# Design review: a minibinder against ribonuclease P protein

The target is the ribonuclease P protein component from Actinomycetota.

Target sequence: MVRFTALNKKNDFFRLKKETNCFTEKGLRVYIEKNQEKVSRLGISISSKQTTAVERNKFKRRIKEAVRGLEDKESFDIYIIGSKKNLNLKILEIQKIISSHPKLIKK

Starting minibinder sequence: NDDDFILSDPEKYVKLDKLETKIVAADDKVDALPKVSKEMKNNLADATFNLHRIKYMMDNGGDLDDEDQEDLYKEAKRKLRKLQALIAAA

Folding the sequences together gives this model.
């Protein structure tokens, strides 16, 4: 099970913005880049438009559970942007979307 | 000036809220289009990323200073205007 710490440094976000790091599915925007740390890092931002704080917190919890289920031997920075369109995604759906990111698909 | 972002935190959140409303409206218009170009997708993604980066870093005590925030805010607005022009031409 992958453990994640917070993503909160501007230089880490600079690396994540590259077009090749962005994957969007069902309106969920997933940015992933390999890091050189011993631990993966996670940031989550959910649009406040037509969402309540309770809804956003529940969705963040589902994202955190989904990333814990990822099988990976490397450390990654992951930034996820969500909105009202994503609030009904279940944990396994979120995990499938994240796992479909090109940076997590070996080739 | 509409681009000014060296402001108090409450004033910043007001500007970010207004910008997010416009980005979400543009996102909804893109969803309604029968065909969406890569340029539309990229400008929408860039506007969304820059906006959310400011909000995320303010919410979580990140290390973006005021000038960094202003640059990201201006860039998000620029990408939104490009996107709006592309939508209008579609």
């Amino acid at each position: 099970m992958v453990r994640f710490t917070a993503l909160n440094k501007k230089n880490d976000f600079f690396r994540l913005k590259k077009e090749t790091n962005c994957f969007t599915e069902k309106g969920l925007r997933v940015y992933i880049e390999k890091n050189q740390e011993k631990v993966s890092r996670l940031g989550i931002s959910i649009s406040s438009k037509q969402t309540t704080a309770v809804e956003r917190n529940k969705f963040k919890r589902r994202i955190k559970e989904a990333v814990r289920g990822l099988e990976d031997k490397e450390s990654f920075d992951i930034y996820i942007i969500g909105s009202k369109k994503n609030l009904n995604l279940k944990i396994l759906e979120i995990q499938k979307i994240i796992s479909s990111h090109p940076k997590l698909i070996k080739k | 000036n509409d681009d000014d972002f060296i402001l108090s935190d409450p004033e910043k959140y007001v500007k970010l809220d207004k910008l997010e409303t416009k980005i979400v409206a543009a996102d909804d218009k893109v969803d309604a289009l029968p065909k969406v170009s890569k340029e539309m997708k990229n400008n929408l993604a860039d506007a969304t990323f820059n906006l959310h980066r400011i909000k995320y870093m303010m919410d979580n005590g990140g290390d973006l200073d005021d000038e960094d925030q202003e640059d990201l805010y201006k860039e998000a607005k620029r990408k939104l205007r490009k996107l709006q022009a592309l939508i209008a031409a579609a």

All structures and binding outcomes here are computed predictions, and none comes from an assay.

## Helix 1 and the target's basic side chains

In the D27E variant, predicted recognition of the target is about the same as in the starting design. On binder helix 1, D27 forms a salt bridge with target K85. The longer glutamate keeps that bridge, lies against K85 and also reaches target R29. The added charge pairing brings no evident benefit, so the starting sequence remains the working design.

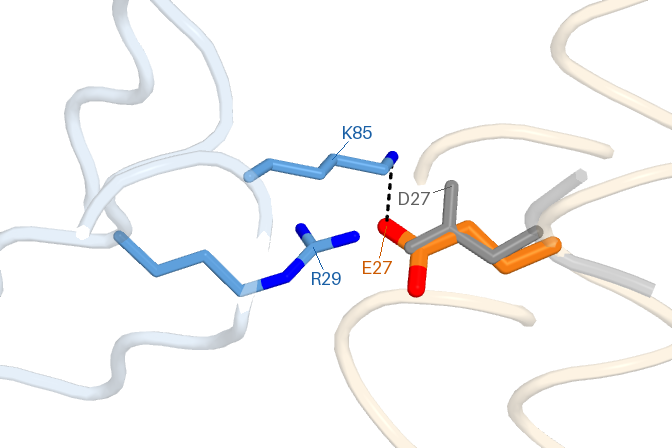
D27E is shown beside target R29 and K85, with the old side chain in gray, the new one in orange and target residues in blue. The close-ups each come from a single predicted structure, whose polar contacts are dashed; a bond that most other predictions lack is treated as absent in the text.

E20R/F49Y appears highly detrimental to predicted binding and is dropped. In the working design, binder E20 hydrogen-bonds to target S47 and S48 and rests against K49, while binder F49, on helix 2, sits among target K17, Y31, Y79 and I81. The variant cannot be placed reliably on the target, so its contacts are unknown. Arginine may be repelled by target K49, but this design does not separate the two mutations.

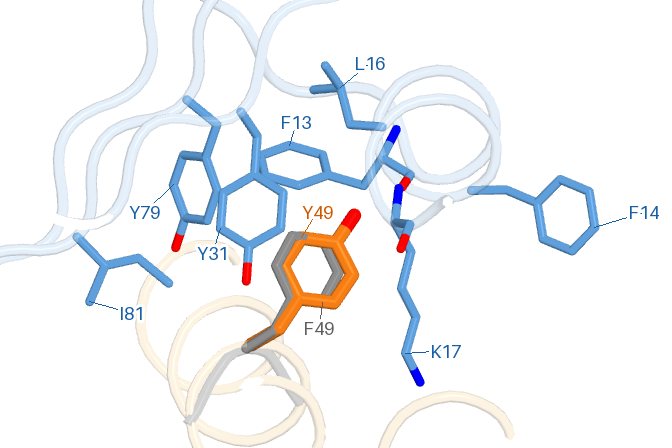
F49Y is shown with the variant laid onto the earlier design's pose, near target residues including F13, K17, Y31 and Y79.

## Helix 2 and the scaffold behind it

Given L51M/R78E, the variant is expected to surpass the working design in binding the target. Neither position 51 on helix 2 nor position 78 on helix 3 touches the target consistently, before or after. Elsewhere, binder E20 gains a hydrogen bond to the backbone of target S48, and binder E75 gains a salt bridge with target K17. A more negative binder may suit this lysine-rich surface, or methionine may adjust how the helices pack. Both mutations enter the working design.

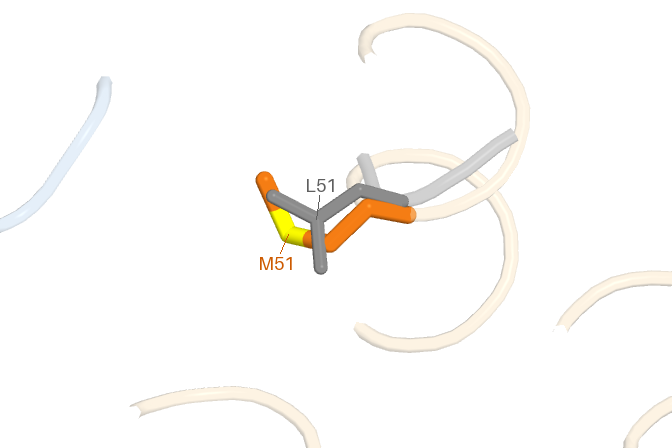
L51M is shown with no target residue close enough to be drawn.

With D46G/F49I, the predicted affinity of the binder for the target falls. Glycine gives up the contact of binder D46 with target K17. Isoleucine at 49 still meets target K17, Y31 and Y79, but exchanges F13 for I81, and the salt bridge from binder K38 to target E19 disappears. Removing a ring from aromatic surroundings and putting a flexible glycine into helix 2 are both plausible costs. Neither mutation is kept.

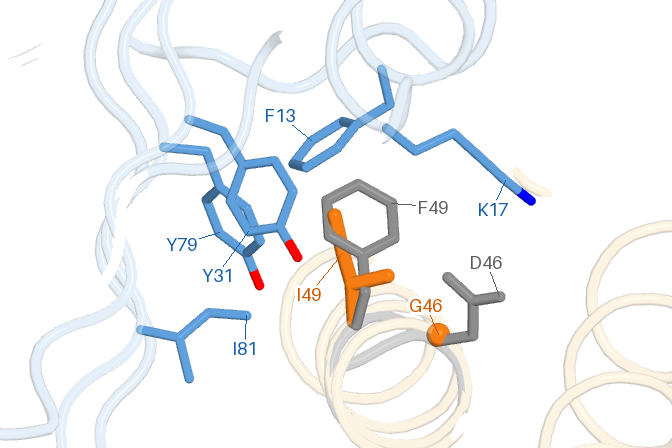
F49I and D46G are shown with target F13, K17, Y31, Y79 and I81.

In the D4N/A76G variant, modelled recognition of the target is better. Position 4 lies in a binder loop and position 76 in helix 3, and neither has a lasting target contact in either design. The only contact changes are losses: binder R53 lets go of target K10, including a backbone hydrogen bond, and binder M57 leaves target N8. The contacts do not explain the improvement. Both mutations are carried forward.

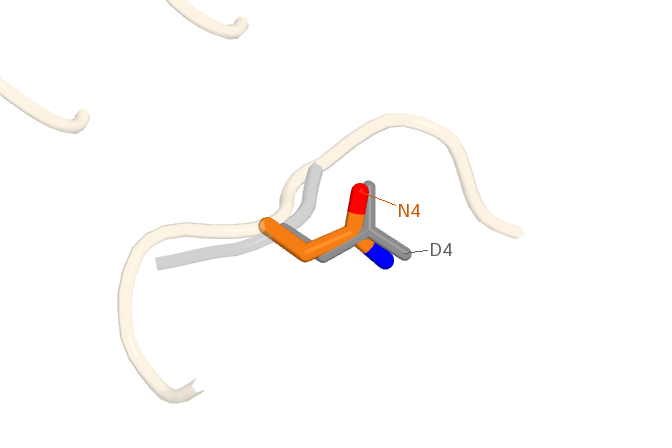
D4N is shown without target residues, as none lies near enough to draw.

D31Y/N42R appears inconsequential for predicted binding. Tyrosine at 31, on helix 1, loses the aspartate's salt bridge to target K85 and finds no steady partner. On helix 2, arginine turns the glancing contact of N42 with target E19 into a salt bridge. The loss and the gain may cancel, or both bridges may matter little, as is common for charges exposed to water. The working design is unchanged.

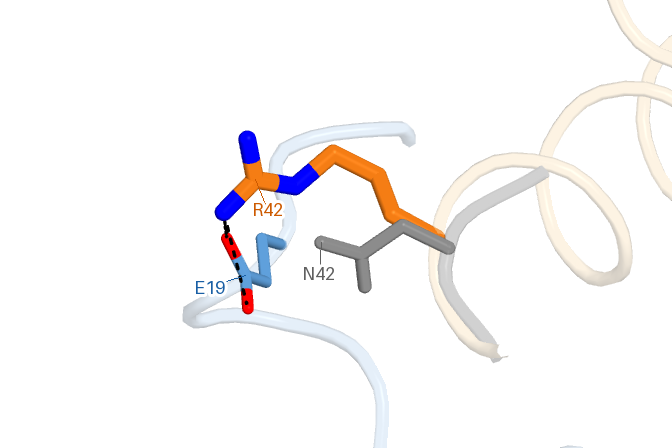
N42R is shown next to target E19.

## The aromatic patch around target F13 and its rim

Given D46M/Y56F, the variant is expected to fall far short of the working design in binding the target. Binder Y56, on helix 2, hydrogen-bonds to the backbone of target L7 and nestles against L7, F13, G43 and I44. Phenylalanine lacks the hydroxyl and only grazes target L7, I44 and Y79, while methionine at 46 loses the contact with target K17.

The binder also shifts on the target, and its D17, H52 and K55 lose hydrogen bonds to target K49, Y79 and S48, respectively. A reasonable inference is that the tyrosine hydroxyl helps hold the binder in register, although D46M may share the blame. The pair is discarded.

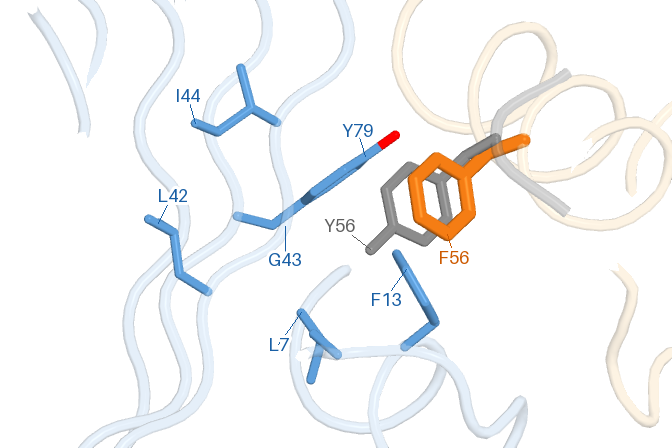
Y56F is shown among target L7, F13, L42, G43, I44 and Y79.

With R53F, the computed affinity of the binder for the target rises. In the working design, this helix 2 arginine contacts only target F13, whereas phenylalanine lies against K10, F13 and F14. Binder M57 also settles against target N8, K9 and K10. The ring probably suits the target's paired phenylalanines and the hydrocarbon stem of K10, and it removes a positive charge from a basic neighborhood. The gain comes even though binder D46 leaves target K17 and binder H52 and K55 lose hydrogen bonds to target S45 and S48. R53F joins the working design.

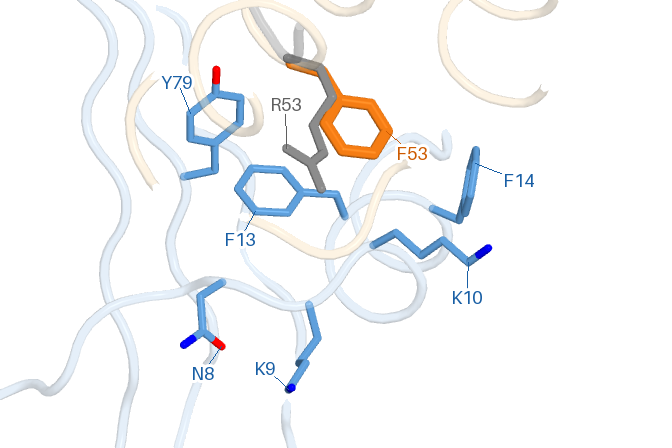
R53F is shown with target N8, K9, K10, F13, F14 and Y79.

In the E75R variant, predicted recognition of the target is intact. Binder E75, on helix 3, forms a salt bridge with target K17, and arginine makes no persistent contact in its place. Since even a charge reversal is tolerated, this bridge seems dispensable, which also cautions against crediting it for the gain from L51M/R78E. The working design keeps E75.

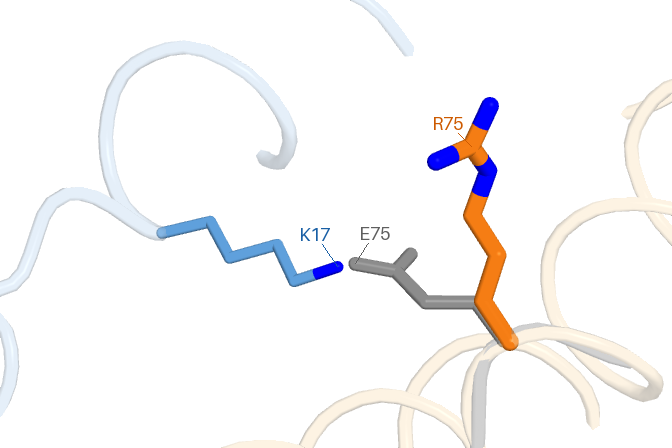
E75R is shown near target K17.

F49E appears severely detrimental to modelled binding. Binder F49 fits against target F13, K17, Y31 and Y79, and glutamate retains only K17 and Y31, with no salt bridge to the lysine. Binder K38, N50 and L72 also lose their links to target E19, K17 and F14, and new contacts from binder H52 and Y56 do not compensate. The likely cost is placing a carboxylate, which needs water or polar partners, in a largely aromatic site. F49 stays.

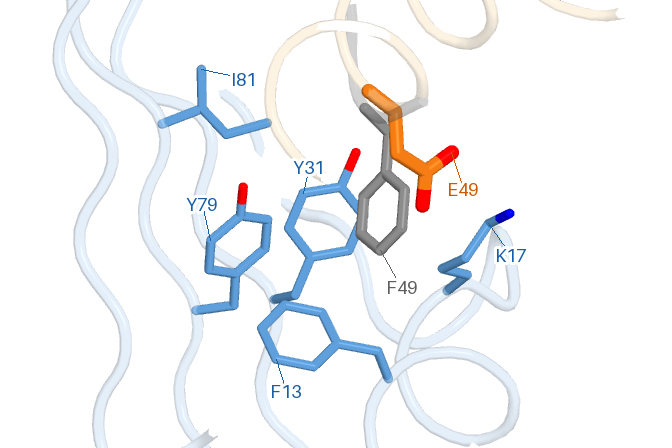
F49E is shown amid target F13, K17, Y31, Y79 and I81.

Given F49Y/D68E, the variant is expected to roughly equal the working design in binding the target. Tyrosine preserves the packing of binder F49 and adds a hydrogen bond to the backbone of target F13. On helix 3, glutamate at 68 keeps the salt bridge to target K10 and also leans on that residue. Both mutations conserve the original chemistry, and neither is adopted. The tolerance of tyrosine here points to E20R as the likelier problem in E20R/F49Y, though the surrounding sequence differs.

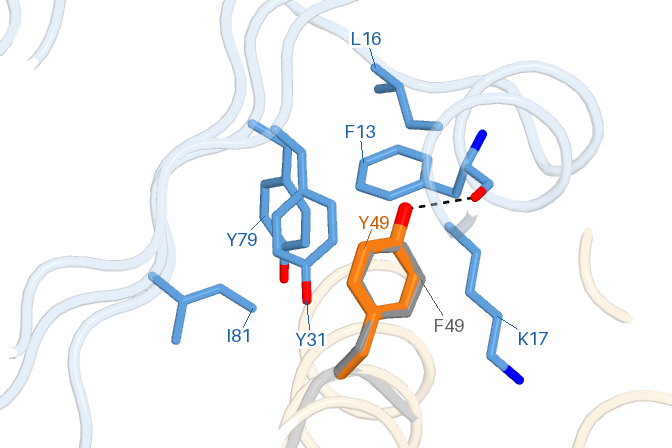
F49Y is shown with target F13, L16, K17, Y31, Y79 and I81.

With F49Y/F53Y, predicted affinity for the target falls. Binder Y49 and Y53 form hydrogen bonds to the backbones of target F13 and K10, respectively, but position 49 stops packing against target F13 and position 53 loses target F14. The new polar bonds apparently do not repay the lost nonpolar contact. Because F49Y is tolerated alongside D68E, suspicion rests on F53Y or on the two tyrosines together. Both phenylalanines are retained.

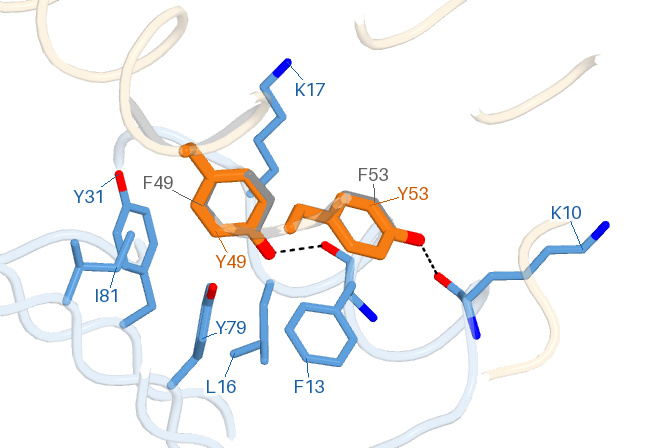
F49Y and F53Y are shown with target residues including K10, F13, K17, Y31 and Y79.

In the Y56V/M57A variant, computed recognition of the target is much poorer. Valine cannot make the tyrosine's hydrogen bond to the backbone of target L7, and it only brushes target F13, S45 and Y79. Alanine gives up the hold of binder M57 on target N8, K9, K10 and F13. Shrinking both side chains probably leaves this end of helix 2 poorly packed against the target, although the share of each is unknown. The variant is set aside.

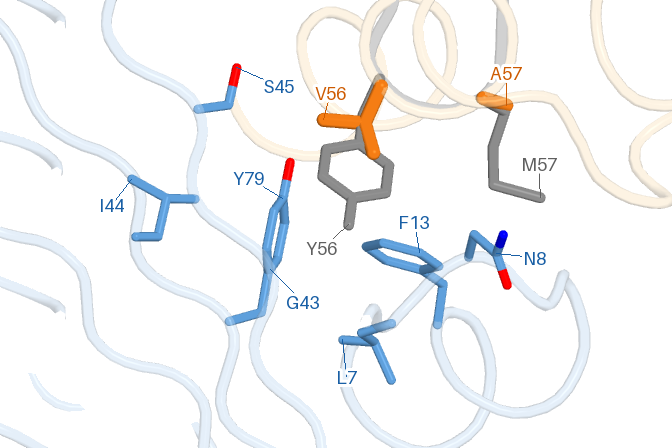
Y56V and M57A are shown with target L7, N8, F13, G43, I44, S45 and Y79.

## The target's S47–K49 loop and the flanks of the aromatic patch

E20K/L72F appears detrimental to predicted binding. Lysine at 20 keeps a hydrogen bond to target S48 and contact with K49, but loses the glutamate's bonds to S47 and the S48 backbone. Binder D17 also loses its backbone hydrogen bond with target K49. On helix 3, phenylalanine at 72 touches target F14, as leucine does. The losses cluster around position 20, suggesting again that positive charge is unwelcome there, though neither E20K nor E20R is tested alone. The working design stands.

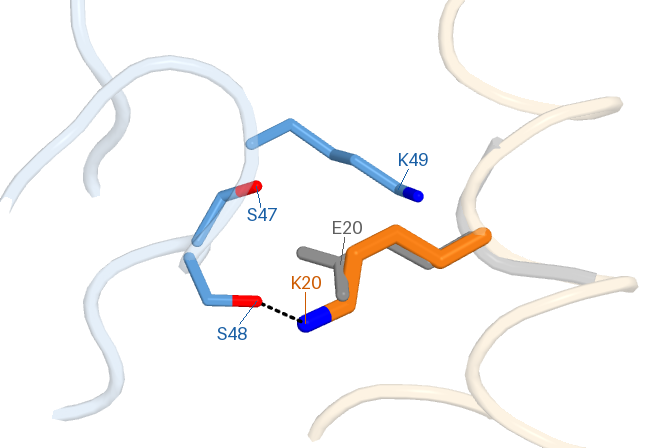
E20K is shown against target S47, S48 and K49.

Given V24T, the variant is expected to match the working design in binding the target. Valine and threonine have similar branched shapes, and either one rests against target K49 from helix 1. The added hydroxyl gains no hydrogen bond to the target and carries no evident penalty, so shape may matter more than polarity here. V24 is retained.

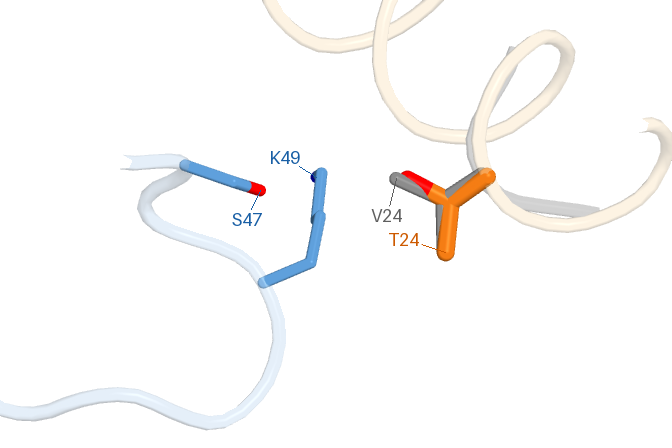
V24T is shown beside target S47 and K49.

With T48I/F53M, modelled affinity for the target stays about where it is. On helix 2, isoleucine firms up the faint contact of T48 with target R29 and I81. Methionine at 53 covers target K10, F13 and F14, as phenylalanine does. A flexible nonpolar side chain may therefore serve in place of the ring, unless a gain at 48 is hiding a loss at 53. Neither mutation is carried forward.

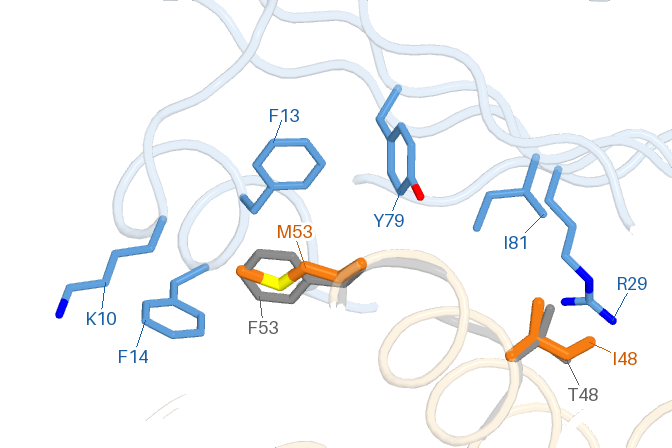
F53M and T48I are shown with target K10, F13, F14, R29, Y79 and I81.

## The whole interface

The best design overall is D4N/L51M/R53F/A76G/R78E. It is predicted to bind far better than the starting design, and its interface is modelled with confidence. Of its mutations, only R53F contacts the target directly or is tested in isolation.

Final sequence: NDDNFILSDPEKYVKLDKLETKIVAADDKVDALPKVSKEMKNNLADATFNMHFIKYMMDNGGDLDDEDQEDLYKEGKEKLRKLQALIAAA

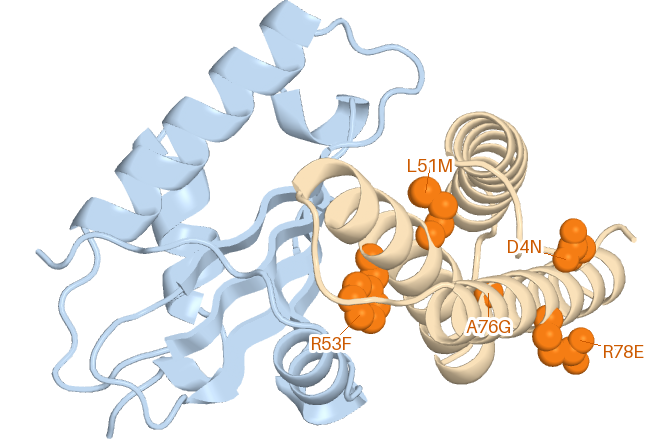
The final complex is shown with the target in pale blue, the binder in pale orange and the side chains that differ from the start as orange spheres.

The predictions favor a binder whose helix 2 surrounds target F13 with large, mostly nonpolar side chains. Binder position 49 does best with an aromatic ring against target F13, K17, Y31 and Y79. Position 53 favors phenylalanine, or possibly methionine, spanning target K10, F13 and F14. Tyrosine at 56, bonded to the backbone of target L7, and methionine at 57 are worth preserving, although that evidence comes from paired mutations.

Around this core, the predictions favor keeping glutamate at binder position 20, facing the target's S47–K49 loop. They are more permissive at binder positions 24, 27, 31, 42, 68 and 75, and new salt bridges from 27 or 42 bring no net gain in the designs tried. Positions away from the target also deserve attention, since mutations there improve predicted binding. The predictions argue most directly against a negative charge at 49. Paired mutations add warnings against a positive charge at 20, isoleucine at 49 with glycine at 46, tyrosines at both 49 and 53, loss of the hydroxyl at 56, and small side chains at 56 and 57.